User: The target is interleukin-6 from Macaca thibetana: APVLPGEDSKDVAAPHSQPLTSSERIDKHIRYILDGISALRKETCNRSNMCESSKEALAENNLNLPKMAEKDGCFQSGFNEDTCLVKIITGLLEFEVYLEYLQNRFESSEEQARAVQMSTKALIQFLQKKAKNLDAITTPEPTTNASLLTKLQAQNQWLQDMTTHLILRSFKEFLQSSLRALRQM
The starting binder is this nanobody: EVQLVESGGGLVQPGGSLRLSCAASGFSFNGYFMSWVRQAPGKGLEWVATIIVLGNSKDYVDSVKGRFTISRDNAKKSLYLQMNSLRAEDTAVYYCAASNFYPLYDDDGLDYRGQGTLVTVSS

Here is the predicted structure of the unmutated complex.
């Protein structure tokens, strides 16, 4: 099979003194974020028993988490590099308010939650430098984000635990889809 | 103002050890990947090692694996490089460097770099 960087394992660096391409750096960076998400999900599972299945219906109306769709151009069918990159950047920007919500949701993993947030911001900035059409990227309105954050923080403890679980699951899935699409670029 | 100040360089015999330190200020150290890069006389910049934000993963250039250990102390905003079993080819100016993005072998991705500390390995 041809070279597929994701098959090598997340702890494999370029083992020889070869320069990394921009694509390989993006791959390692996204896998770094995914490892952080995995650690956060482990604490959520251990602390609140939110491991695999969830009561998504209870939290469904409070969340509008970014998802990939075929019209976004990121799937193998209908792939469009420019459209897809815009969707990836826009989705990551939409996740930022949810990553802010995740701060203070963890007892032993607070630094990890901060690292995920900061590394996602760095990914956004890096991908924006690659994008040919920055004007197509929509940034969420600050007042809309502030209102959403307030609404999420007002939830009772059970809903906040479910919200945390759903954000982490959705962000993992979005990043995994983004990684597969970025490998085609 | 961002500052990265390296220390600990000096003259050492082959087989010897040195510990380099880097004190950081003026930026959010805890959000950055930290690296050591080096420049031997008359050569370009060579990446040596990177440690991720929380310190739980480290990468090294092949020529120093098993001999060098990178570490960080986020509370002290400090980066370290323990260099053991030093060889003549390790002679270089060593720079502390920071990036908010994964910086393996890509000095274009370095946001900040210090002024360096000289390590000379010679009999």
């Amino acid at each position: 099979a041809p070279v597929l960087p994701g098959e090598d394992s997340k702890d494999v660096a370029a083992p020889h003194s070869q320069p990394l391409t921009s694509s390989e750096r993006i791959d390692k960076h996204i896998r770094y974020i995914l490892d952080g998400i995995s650690a956060l999900r482990k604490e959520t599972c251990n602390r609140s028993n939110m491991c695999e299945s969830s009561k998504e219906a209870l939290a469904e109306n409070n969340l509008n988490l970014p998802k990939m769709a075929e019209k976004d151009g990121c799937f193998q069918s209908g792939f469009n590099e420019d459209t897809c990159l815009v969707k990836i950047i826009t989705g990551l920007l939409e996740f930022e308010v949810y990553l802010e919500y995740l701060q203070n949701r963890f007892e032993s993993s607070e630094e990890q939650a901060r690292a995920v947030q900061m590394s996602t911001k760095a990914l956004i900035q890096f991908l924006q430098k690659k994008a040919k059409n920055l004007d197509a990227i929509t940034t969420p309105e600050p007042t809309t984000n502030a209102s959403l954050l307030t609404k999420l923080q007002a939830q009772n403890q059970w809903l906040q635990d479910m919200t945390t679980h759903l954000i982490l699951r959705s962000f993992k899935e979005f990043l995994q889809s983004s990684l597969r699409a970025l490998r085609q670029m | 103002e961002v500052q990265l100040v390296e220390s600990g360089g000096g003259l050492v015999q082959p087989g010897g050890s040195l510990r380099l330190s880097c004190a950081a200020s003026g930026f959010s150290f805890n959000g950055y990947f930290m690296s050591w890069v080096r420049q031997a006389p008359g050569k370009g910049l060579e990446w040596v090692a990177t440690i991720i934000v929380l310190g739980n993963s480290k990468d090294y250039v092949d020529s120093v694996k098993g001999r060098f250990t990178i570490s960080r102390d986020n509370a002290k905003k400090s980066l370290y490089l323990q260099m053991n079993s030093l060889r003549a080819e390790d002679t270089a100016v060593y720079y502390c460097a920071a990036s908010n993005f994964y910086p393996l072998y890509d000095d274009d991705g370095l946001d900040y770099r210090g002024q360096g500390t000289l390590v000379t390995v010679s009999s």
Where do they meet?

Reply: The site is mostly helical. With each chain numbered sequentially, rather than by an antibody scheme, binder F101 in CDR3 sits among target R25, I26, H29, A122, L123 and F126. Binder F33 and I52 lie against target Y32, and binder L54 reaches target E111, Q112 and A115. Binder D59 and D106 form salt bridges with target K28 and R25, respectively. All structures and binding effects here are computed, not measured.

User: The first trial is P103D, in CDR3. What happens?

Reply: The edit is predicted to be damaging. Binder P103 only grazes target R25, yet with aspartate the model cannot place the nanobody reliably. An acid near arginine might seem attractive, but proline also restricts the backbone, and its job here may be to shape the loop. The starting sequence remains the working design.

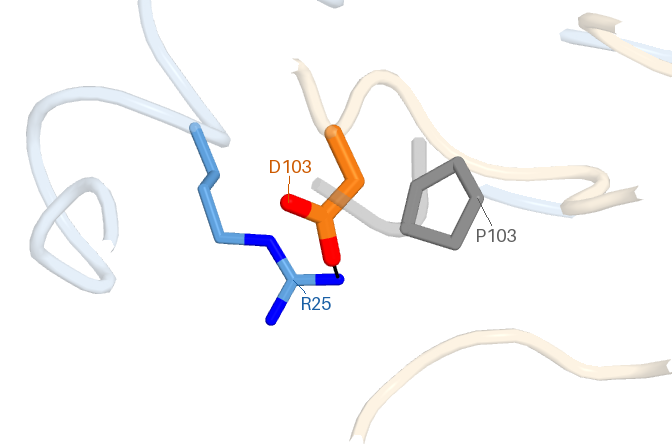
Binder edit P103D beside target R25, with the old side chain gray, the new one orange and the target residue blue. The close-ups each come from a single predicted structure, whose polar contacts are dashed; the description keeps to bonds found in a majority of the models.

User: What about P103Q at the same position?

Reply: This variant is predicted to bind far more weakly and is dropped. Proline's light touch on target R25 again gives way to an uncertain pose. Since glutamine is neutral, charge alone cannot explain both results, and loss of the proline ring is the likelier common cause.

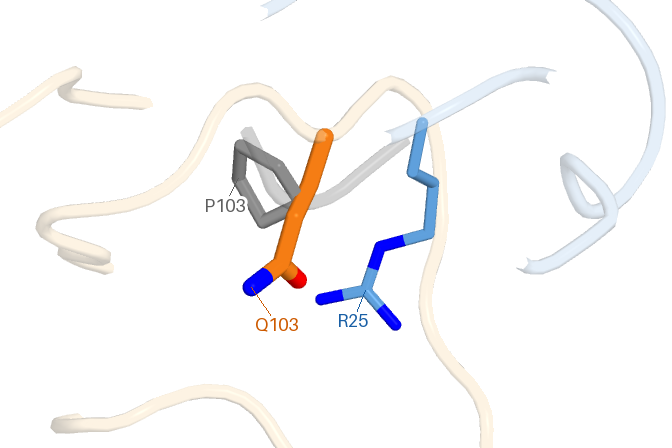
Binder edit P103Q beside target R25.

User: How does V53M in CDR2 fare with F101W and Y105S in CDR3?

Reply: By the model, the combination is far less likely to bind, so the working design stays. Beforehand, binder V53 brushes target Y32 and A115, binder F101 fills the pocket around target I26 and L123, and binder Y105 rests on target P19. Afterward there is no dependable pose. Methionine and tryptophan may crowd their surroundings, while serine removes an aromatic surface, but the trial cannot separate these effects.

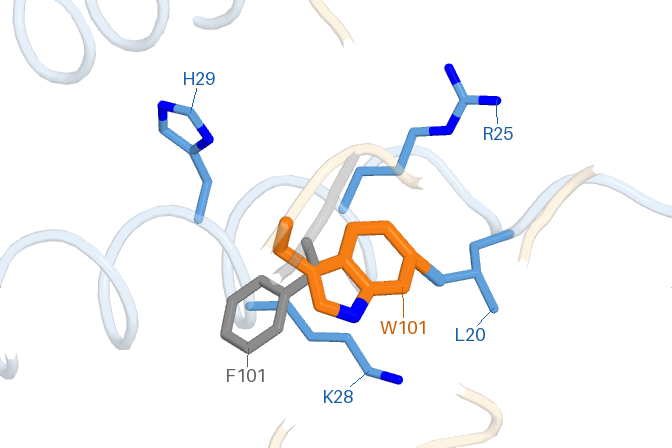
Binder edit F101W with target L20, R25, K28 and H29, the old binder overlaid on the new pose.

User: And I52G and L54F in CDR2, together with Y102F in CDR3?

Reply: That set is computed to be unfavorable and is not kept. In the working design, binder I52 meets target Y32, and binder L54 meets target E111, Q112 and A115. Binder Y102 lies against target K28 and H29, and its backbone hydrogen-bonds to target R25. The variant has no trustworthy pose to compare. Glycine could cost packing and loosen CDR2, though any of the edits might contribute.

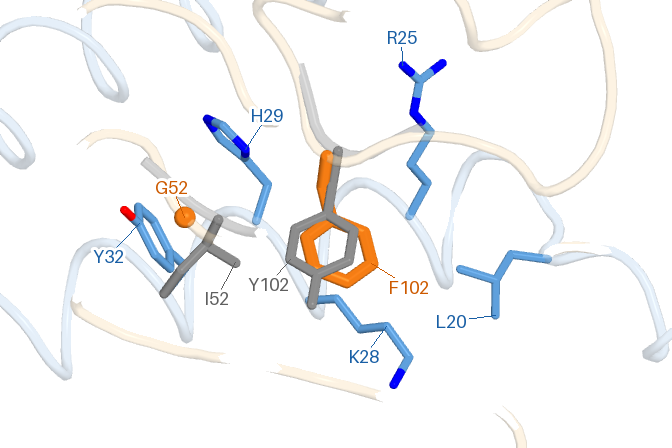
Binder edits Y102F and I52G with target L20, R25, K28, H29 and Y32.

User: What does G31F do in CDR1?

Reply: It is predicted to be advantageous and joins the working design. Glycine has no lasting contact, whereas phenylalanine packs against target R114, A115 and M118. The ring plausibly covers a nonpolar patch formed by alanine, methionine and the hydrocarbon part of arginine. The pose also shifts, and binder L54 loses its contact with target E111 in this prediction.

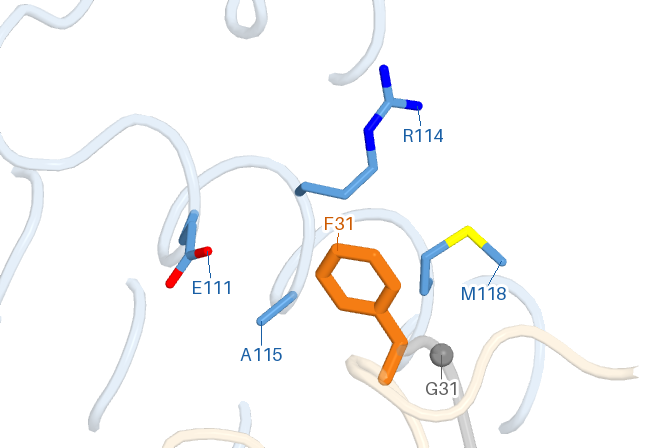
Binder edit G31F with target E111, R114, A115 and M118.

User: How about L104G, in CDR3?

Reply: The nanobody is predicted to bind far more tightly, so L104G is carried forward with G31F. Leucine leans on target L20, while glycine only skims target L20 and R25. Those contacts do not explain so large a gain. Glycine may relieve crowding or allow a backbone shape that leucine resists.

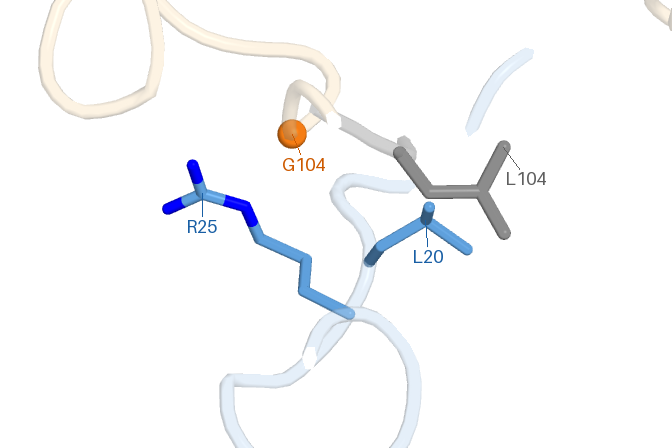
Binder edit L104G with target L20 and R25, the old binder overlaid on the new pose.

User: What comes of combining I52T, L54F and Y102Q?

Reply: Together they are predicted to be tolerated, with no clear change, and are not adopted. Binder T52 retains the contact with target Y32, perhaps because threonine branches as isoleucine does. Binder L54 touches target E111 and Q112 in the working design, and phenylalanine adds target A115. Binder Q102 keeps the backbone hydrogen bonds to target R25 and H29 and the packing against K28 and H29, while trading target L20 for R25. Binder D62 and K65 also gain hydrogen bonds to target H16, without a net benefit.

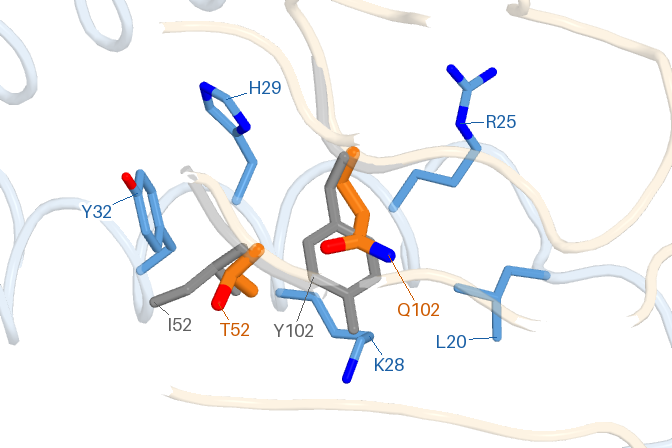
Binder edits Y102Q and I52T with target L20, R25, K28, H29 and Y32.

User: And Y102F on its own?

Reply: Predicted binding is about the same, and the working design keeps tyrosine. Either ring lies against target L20, K28 and H29. The hydrogen bonds to target R25 and H29 come from the binder's backbone, which probably explains why the hydroxyl is dispensable. Elsewhere, binder F31 gains target E111, binder L54 loses target Q112, and binder D59 and K65 hydrogen-bond to target H16.

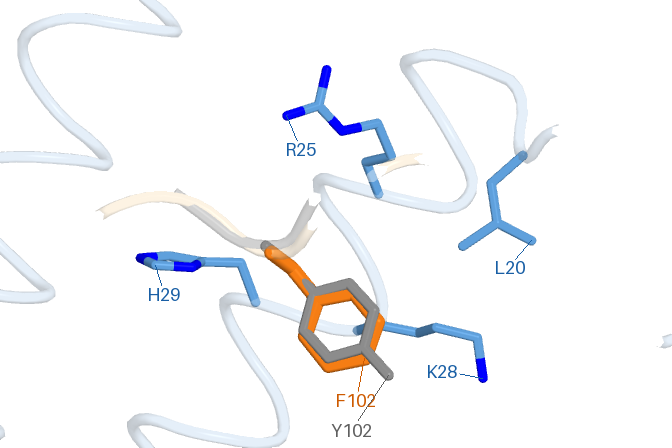
Binder edit Y102F with target L20, R25, K28 and H29.

User: What about the reverse exchange next door, F101Y?

Reply: It is predicted to be severely damaging, so phenylalanine stays. Tyrosine still meets target R25, H29, A122, L123 and F126, but loses I26. A likely reason is that its hydroxyl enters a largely nonpolar pocket, giving up water without finding a good partner. New hydrogen bonds from binder K58 to target S9 and binder D62 to target H16 do not compensate.

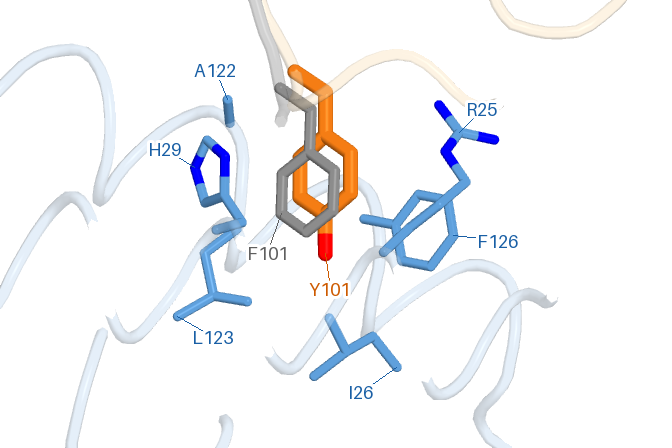
Binder edit F101Y with target R25, I26, H29, A122, L123 and F126.

User: How does D59Y in CDR2 turn out?

Reply: It is computed to be roughly neutral and is left out. In the working design, binder D59 has only a faint contact with target K28, so there may be little to lose. Tyrosine instead meets target A1. Binder W47 and Y102 gain contacts with target V3 and A1, respectively, while binder D62 approaches the like-charged target E7. This end of the target may be too flexible to offer much grip.

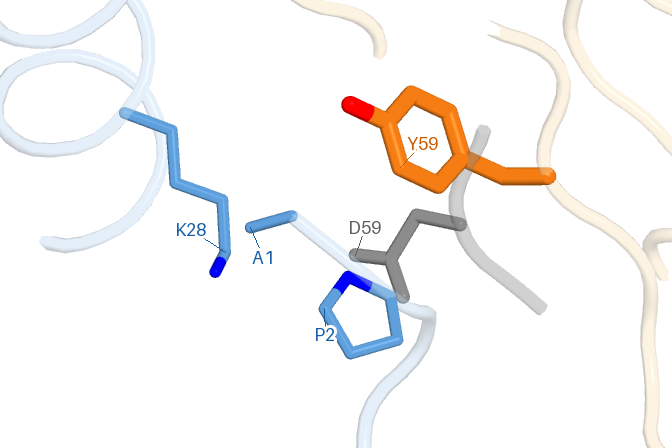
Binder edit D59Y with target A1, P2 and K28.

User: What is the effect of Y105V in CDR3?

Reply: The edit is predicted to be tolerated, with little change, and the working design stands. Tyrosine rests on target L20, whereas valine finds no consistent partner. Meanwhile, binder framework residue W47 picks up target A1, P2 and V3. Either the tyrosine contact matters little or the new contacts offset its loss.

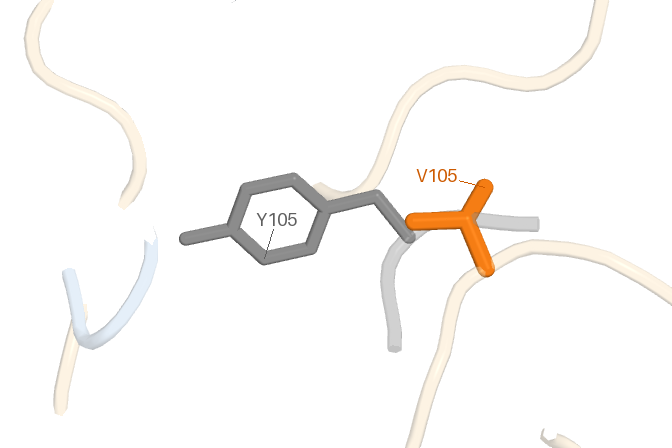
Binder edit Y105V, the old binder overlaid on the new pose, with no target residue near enough to draw.

User: What happens with I52S, Y102F and P103S together?

Reply: This variant is far less likely to bind, by the model, and is set aside. The working design has binder I52 on target Y32, binder Y102 hydrogen-bonded to target R25 and H29, and binder P103 just reaching target L20 and R25. The variant settles into no convincing pose. Because Y102F alone is tolerated, suspicion falls on the serines or the combination. Losing proline would fit the earlier results at 103, but I52S is not ruled out.

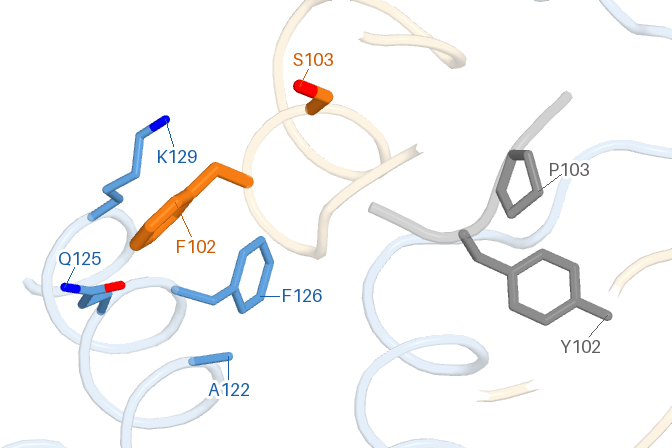
Binder edits Y102F and P103S with target A122, Q125, F126 and K129, the old binder overlaid on the new pose.

User: And I52T, V53P and Y102Q?

Reply: The set is computed to be favorable, and all three edits enter the working design. Binder positions 52 and 53 pack against target Y32 both before and after. Binder Q102 preserves the backbone hydrogen bonds and again exchanges packing on target L20 for R25. These similar contacts leave the gain unexplained. I52T and Y102Q are neutral in the company of L54F, so proline may help by stiffening CDR2, but no trial isolates it.

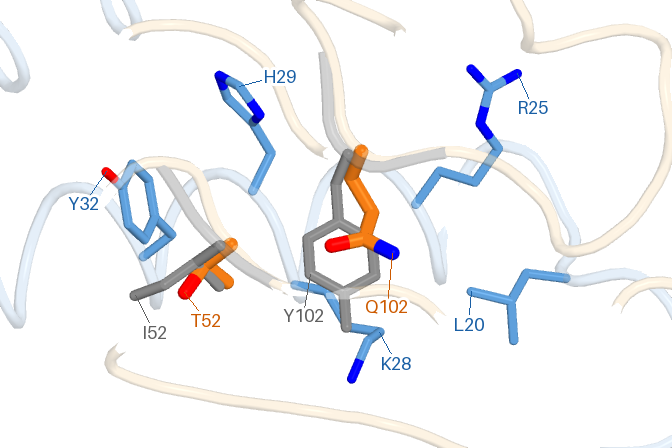
Binder edits Y102Q and I52T with target L20, R25, K28, H29 and Y32.

User: What does F101M do?

Reply: It leaves predicted binding essentially unchanged and is not carried forward. Methionine loses target R25 but holds I26, H29, A122, L123 and F126, suggesting that a flexible nonpolar chain can stand in for the ring. The pose shifts too, which complicates that reading. Binder V37 meets target P5 and binder K43 forms a salt bridge with target D11, while binder F31 and Q102 lose packing against target A115 and R25, respectively.

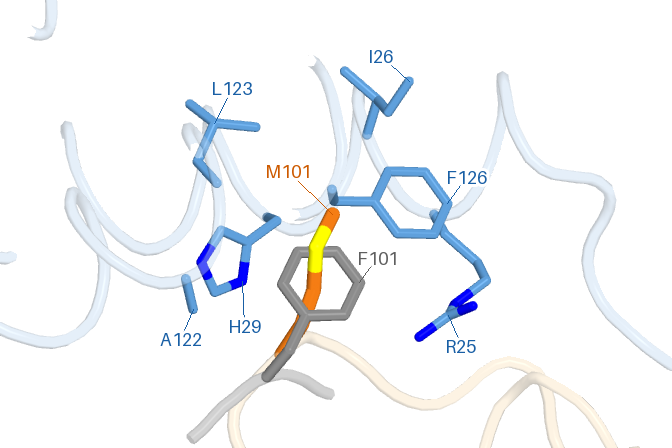
Binder edit F101M with target R25, I26, H29, A122, L123 and F126.

User: Which design is best overall?

Reply: The one carrying G31F, I52T, V53P, Y102Q and L104G, which is predicted to bind far more tightly than the start and has a confidently modelled interface. Its sequence is: EVQLVESGGGLVQPGGSLRLSCAASGFSFNFYFMSWVRQAPGKGLEWVATITPLGNSKDYVDSVKGRFTISRDNAKKSLYLQMNSLRAEDTAVYYCAASNFQPGYDDDGLDYRGQGTLVTVSS

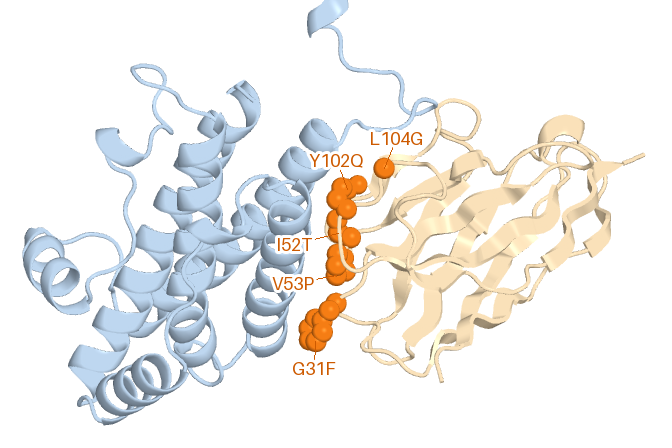
The whole final complex, with the target pale blue, the binder pale orange and side chains that differ from the start as orange spheres.

User: What does this target want from a binder?

Reply: The predictions favor nonpolar side chains at binder positions 101 and 31. Phenylalanine at 101, with methionine tolerated, fills the pocket lined by target I26, A122, L123 and F126, and phenylalanine at 31 covers target R114, A115 and M118. Binder F33, T52 and P53 gather around target Y32, though T52 and P53 are favored only as part of a set with Q102.

Along the rest of CDR3, the backbone seems to matter most. The predictions favor proline at 103 and glycine at 104, which in the final complex makes a backbone-to-backbone hydrogen bond with target L20. Binder position 102 bonds to target R25 and H29 through its backbone and can accommodate tyrosine, phenylalanine or glutamine.

They argue against adding a hydroxyl to binder F101 or replacing P103, and suggest caution with tryptophan at 101 or very small residues at 52, which appear only in unfavorable combinations. Extra contacts with the target's N-terminal stretch bring no clear predicted gain.